The surface covered by the binder belongs to a nucleotidyltransferase domain-containing protein from a Deltaproteobacteria bacterium. It is built from helices, strands and their neighbouring loops, and it mixes aromatic and aliphatic side chains with charged ones. The binder is a helical miniprotein of 92 residues. Every structure and binding outcome here is a prediction, with no measurement behind it.

Target sequence: MRKVNHKISMDSRIKKILRSLRKYNPEKVILFGSHAKRSYDKYSDIDLIIIKKTRKRFLNRIKEVLEIIKPDYPIDILVYTPEEFQRMISKRNPFIEFVIKEGKLIYEKSRIRIKTLV

Starting binder: SAQEALLEVIERINPDLAEQVREAFEEADQGKFEISSSTIFKAVREATDDPEMRRVLERFEREHRELVAAGASSEAGIELLARLLRRYLESR

At the start, Q20 in binder helix 2 lies against target R57 and L59 and hydrogen-bonds to the backbone of target F58 and L59. In the following loop, binder F33 rests on target K63 and L66. From helix 3, binder K42 forms a salt bridge with target D76, while binder R45 and E46 meet target F95 and Y80, respectively. Each candidate carries changes to the binder and is compared with the reference, the best design so far.

A69E is expected to weaken the complex. Binder A69, in helix 4, has no lasting contact with the target, and the glutamate variant cannot be placed reliably. The change adds bulk and negative charge, but no lost contact explains the result. The starting design remains the reference.

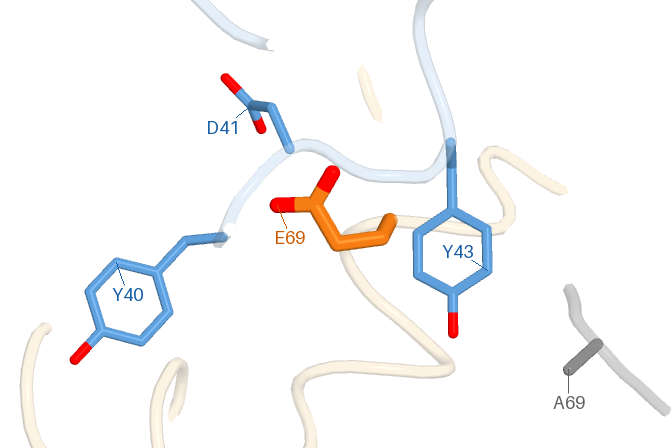
A69E is laid onto the earlier pose near target Y40, D41 and Y43, with the old side chain gray, the new one orange and target residues blue. Dashes in these pictures mark polar contacts in a single prediction; a bond that most other predictions lack is treated as absent in the text.

For E19K with A69R, the predicted effect on binding is unfavorable. Binder E19, in helix 2, only grazes target R57, and binder A69 has no regular partner. A lysine near that arginine might be repelled, but the candidate's pose is uncertain and the two changes cannot be separated. Neither is kept.

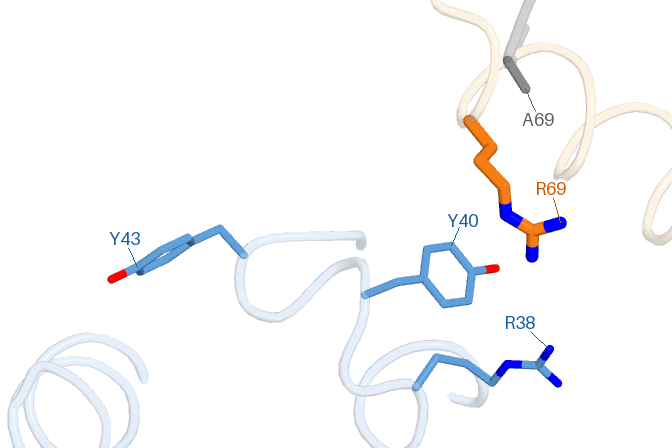
A69R is shown with target R38, Y40 and Y43.

With E61Y and R65Y, the computed affinity falls. Both sit in binder helix 4, where E61 brushes target Y40 and R65 makes no persistent contact. Exchanging two charged side chains for aromatic rings yields no dependable model of the complex, and the pair is dropped.

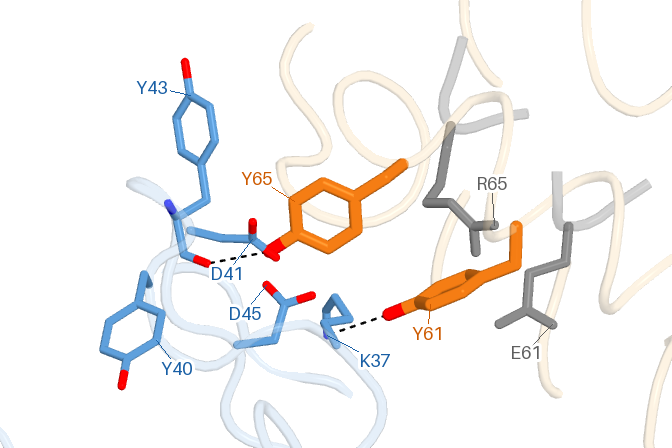
E61Y and R65Y appear with target K37, Y40, D41, Y43 and D45.

The E46V candidate is predicted to bind about as strongly as the reference. In helix 3, the binder's glutamate both touches target Y80 and hydrogen-bonds to it, whereas valine keeps only the packing. The hydrogen bond may therefore be worth little in this setting, or nonpolar contact may make up for it. Glutamate stays.

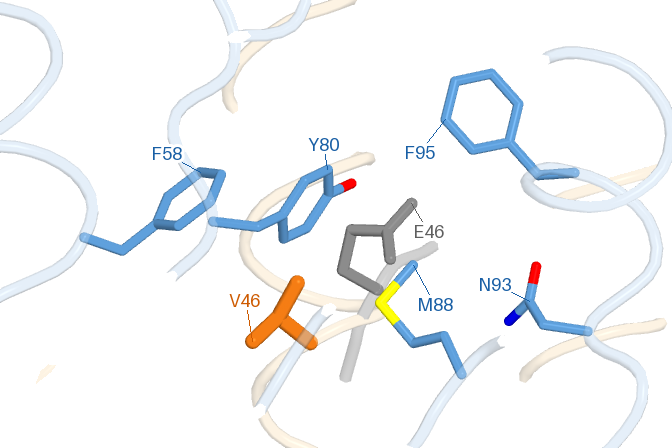
E46V is shown among target F58, Y80, M88, N93 and F95.

Set against the reference, the R65L candidate is modelled as a weaker binder. The helix 4 arginine has no steady partner on the target, and with leucine the binder finds no well-defined position. The contacts offer no explanation, and the change is discarded.

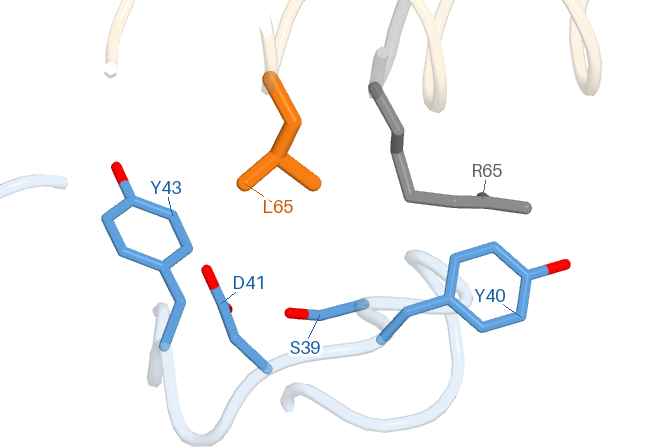
R65L appears with target S39, Y40, D41 and Y43.

All told, the candidate with Q20V and I35L is expected to bind more weakly. Valine lacks the amide through which binder Q20 bonds to the backbone of target F58 and L59, and leucine reshapes a loop side chain that lies against target L59. Either could matter, although the new pose is too uncertain to show how. Both are set aside.

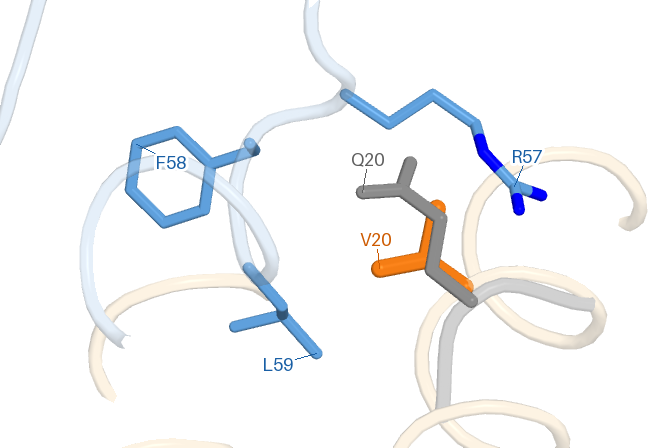
Q20V is laid onto the earlier pose beside target R57, F58 and L59.

R45W is expected to strengthen the complex greatly. The arginine in binder helix 3 lies against target F95, while tryptophan reaches both F95 and F98. Its broad indole ring plausibly suits this aromatic patch better than a flexible, charged chain does. The binder also shifts, so that its S38 and T39 hydrogen-bond to target D76 and its K42 meets target F32, and some of the benefit may arise there. This candidate becomes the reference.

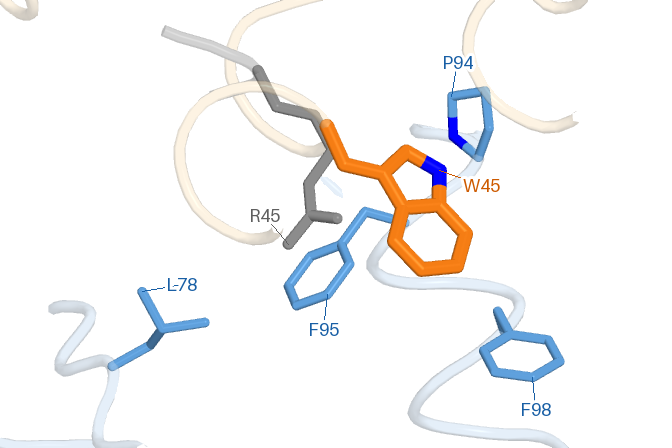
R45W is shown with target L78, P94, F95 and F98.

For Q20L, the predicted effect is strongly unfavorable. Leucine is close to glutamine in size but cannot replace its hydrogen bonds to the backbone of target F58 and L59, and the candidate has no trustworthy pose. Since the change comes alone, it suggests that the amide helps to anchor binder helix 2. Glutamine is retained.

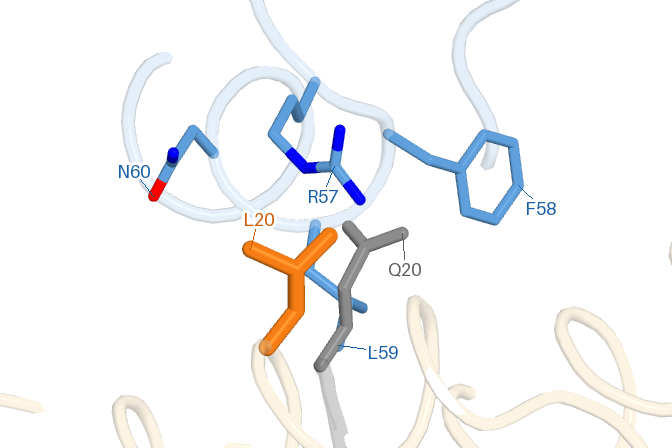
Q20L appears beside target R57, F58, L59 and N60.

With F33I, the computed affinity falls sharply. In the reference, this binder loop phenylalanine leans on target L66. The smaller, branched isoleucine might fit differently here, but the complex is too poorly defined to reveal a cause. The reference is unchanged.

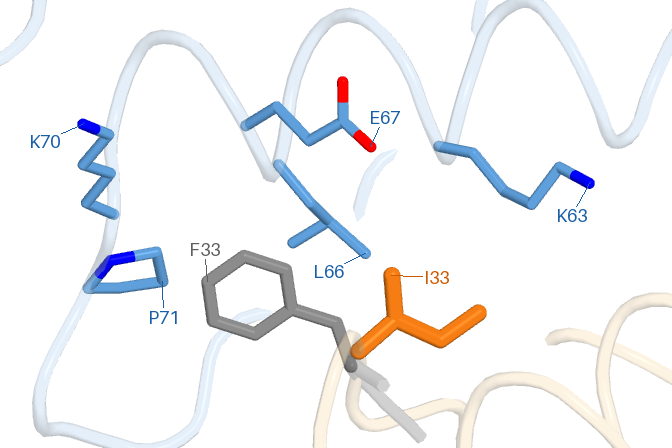
F33I is shown with target K63, L66, E67, K70 and P71.

The D49N candidate is predicted to bind more strongly than the reference. In the loop after binder helix 3, aspartate just reaches target P94, and asparagine lightly touches target R92, N93 and P94. Elsewhere, binder R54 gains a salt bridge with target E102. Because the local contacts stay faint, removing the charge may help indirectly, through that new pairing. D49N joins R45W in the reference.

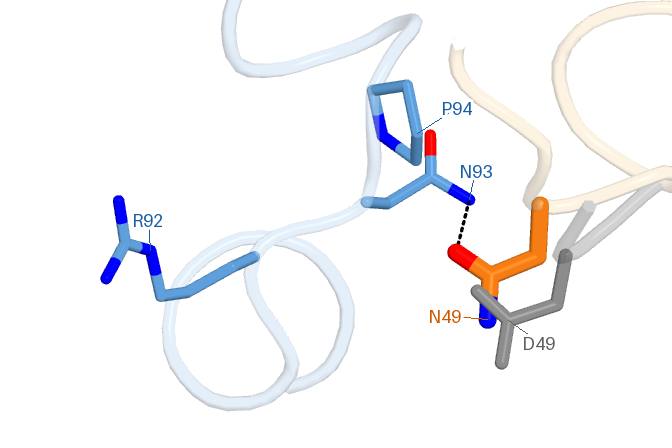
D49N appears next to target R92, N93 and P94.

Set against this reference, the E46D candidate is modelled as a far weaker binder. Binder E46 now lies against target Y80, M88 and F95, with a backbone hydrogen bond to target N93. Aspartate keeps only the Y80 contact, and the bridge from binder R54 to target E102 disappears. The charge is the same, so geometry is the likelier cause: the shorter chain may hold its carboxylate awkwardly among largely nonpolar neighbours. The change is rejected.

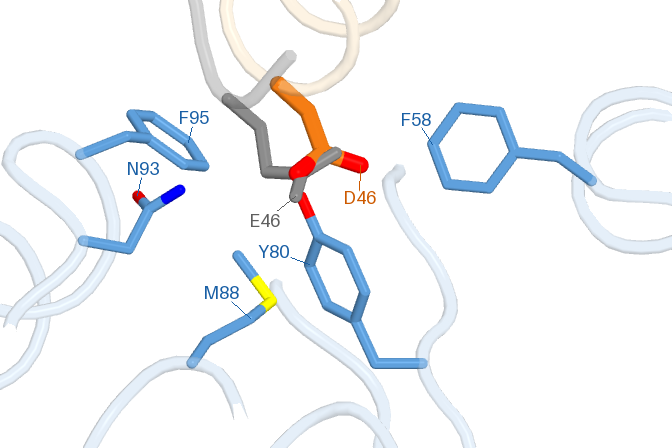
E46D is shown among target F58, Y80, M88, N93 and F95.

Taken together, N49D and P51F give a candidate expected to bind more weakly. The restored aspartate replaces glancing contacts with a hydrogen bond to target N93 and packing against target P94. At the start of binder helix 4, phenylalanine touches target P94 just as proline does. Undoing D49N could account for the decline, despite the added hydrogen bond, so the effect of P51F remains unclear. Neither is carried forward.

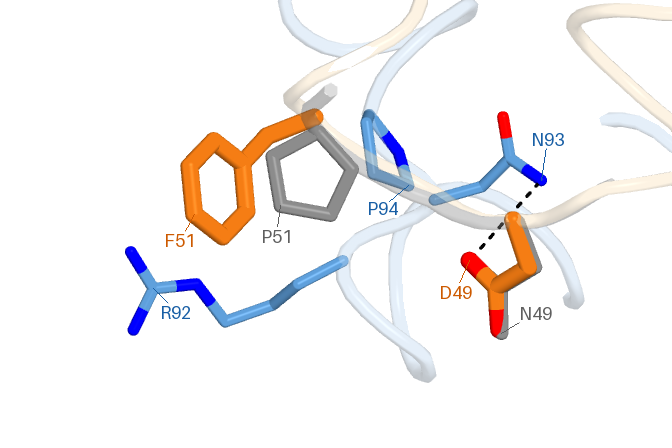
N49D and P51F appear with target R92, N93 and P94.

A24S with F33I is expected to strengthen the complex. In binder helix 2, alanine grazes target L59, and serine grazes target K63 as well. The loop phenylalanine, by now against target K63 and L66, gives way to an isoleucine against L66 and E67. Nearby, binder V21 gains contact with target L59, and binder I35 with target I62 and K63, which suggests a closer fit along the target helix. F33I fared badly on its own, before D49N was present, so its effect appears to depend on the surrounding sequence. Both changes enter the reference, and the credit belongs to the pair.

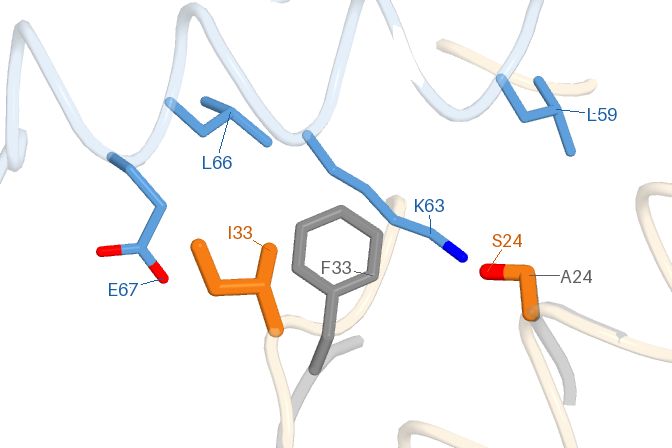
A24S and F33I are shown with target L59, K63, L66 and E67.

For S38Y, the predicted effect is strongly unfavorable. The serine in binder helix 3 hydrogen-bonds to target D76, whereas tyrosine merely presses against it. The pose moves, breaking the hydrogen bond from binder S36 and the backbone bond from binder T39 to the same aspartate, and parting binder I35 from target I62. A new contact between binder V68 and target Y43 does not compensate. The ring seems too large for this compact polar site, and serine stays.

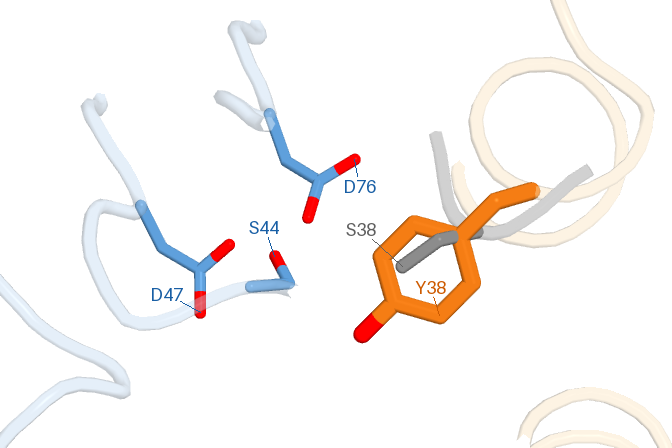
S38Y appears with target S44, D47 and D76.

With Q20L and R54Y, the computed affinity drops steeply. Leucine still touches target L59 but loses the glutamine's bonds to the target backbone and its contact with target R57. In helix 4, binder R54 lies on target F98, albeit near the like charge of target K37, while tyrosine finds no lasting partner. As the binder shifts, its D16, I35 and K42 lose contacts with target R57, K63 and L78, respectively. The result agrees with Q20L alone and leaves the share of R54Y unknown. Both are dropped.

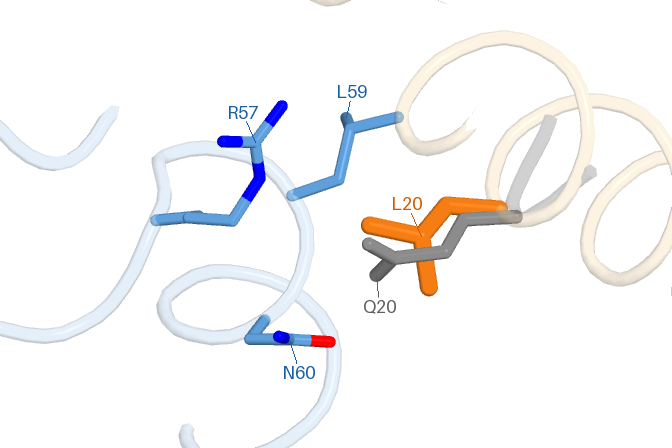
Q20L is shown with target R57, L59 and N60, the old binder laid onto the new pose.

The I33N candidate is predicted to bind less strongly than the reference. The binder's loop isoleucine rests against target L66 and E67, and asparagine trades that packing for a hydrogen bond to E67. Such a bond must compete with water and probably does not repay the lost nonpolar contact. Isoleucine remains.

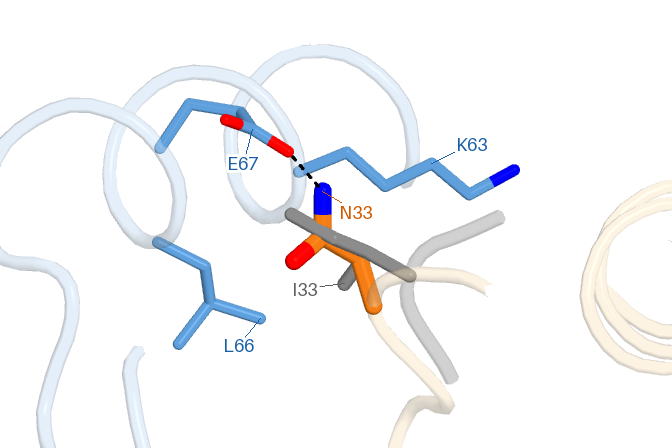
I33N appears beside target K63, L66 and E67.

Set against the reference, the candidate with W45Y and E46S is modelled as a stronger binder. In binder helix 3, tyrosine covers target P94 and F95 where tryptophan covers F95 and F98. Serine gives up the glutamate's packing against target Y80 and M88 and hydrogen-bonds to Y80, while keeping the target F95 contact and the backbone bond to target N93. Binder K42 gains packing against target D76, and binder I33 exchanges target E67 for K63. A neutral hydroxyl may suit position 46 where a short carboxylate does not, but neither change is tested alone. Both are adopted.

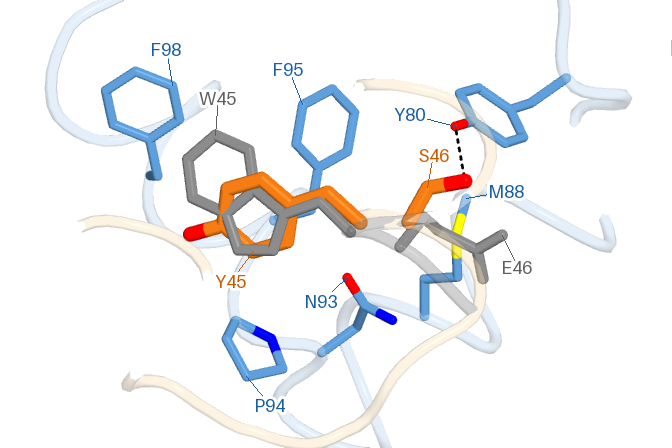
W45Y and E46S are shown with target Y80, M88, N93, P94, F95 and F98.

All told, A69E on this reference is expected to make little difference to binding. Neither alanine nor glutamate at this helix 4 position makes a steady target contact. The penalty predicted in the starting design does not recur, for reasons the contacts do not reveal, and alanine is kept.

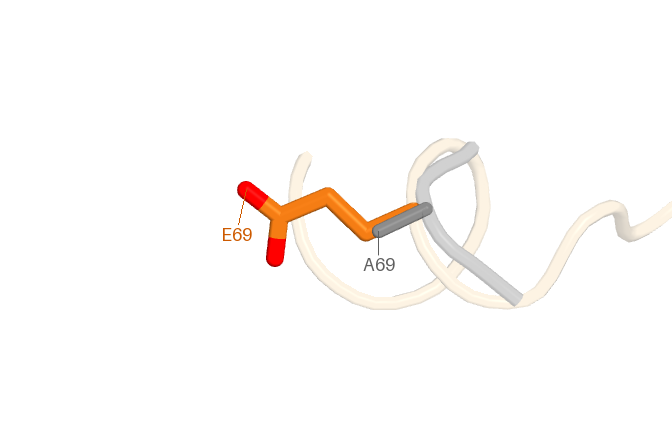
A69E is shown with no target residue close enough to be drawn.

The best design overall carries A24S, F33I, R45Y, E46S and D49N. It is predicted to bind far better than the starting design, and its interface is modelled with confidence.

Final binder: SAQEALLEVIERINPDLAEQVRESFEEADQGKIEISSSTIFKAVYSATNDPEMRRVLERFEREHRELVAAGASSEAGIELLARLLRRYLESR

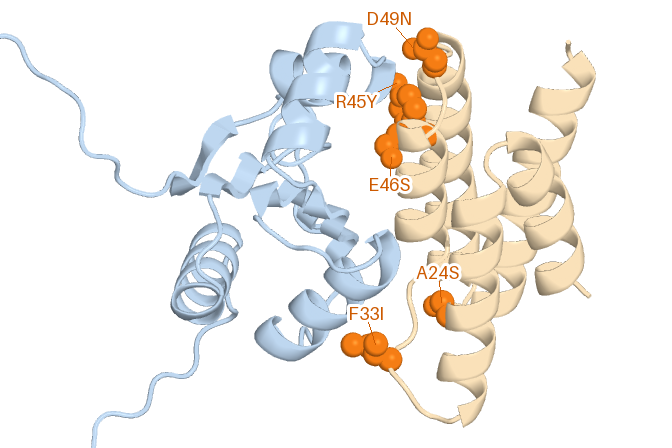
The whole final complex has the target in pale blue and the binder in pale orange, with side chains that differ from the start as orange spheres.

The predictions favor a binder that engages three neighbouring parts of this target. Along the helix bearing target L59, I62 and L66, they favor glutamine at binder position 20 to bond to the target backbone, with nonpolar side chains at 17, 21, 33 and 35. Isoleucine at 33 is supported only in the company of S24 and N49. At the edge of this patch, binder D16 and E23 pair with target R57, and binder E27 with target K63.

Around target D76, the favored design places small hydroxyl side chains at binder positions 36, 38 and 39, while binder K42 bridges to target D47 and D76. Over target F95, the predictions favor an aromatic ring at binder position 45, the site of the largest single gain, with tyrosine and a neighbouring S46 the best combination tried. Neutral N49 and an R54 that reaches target E102 complete this side of the binder.

The predictions argue against aliphatic replacements for binder Q20, a bulky ring at 38, aspartate at 46, and trading packing for a polar contact at 33. Changes at binder positions 61, 65 and 69, which touch the target little or not at all, bring no predicted gain.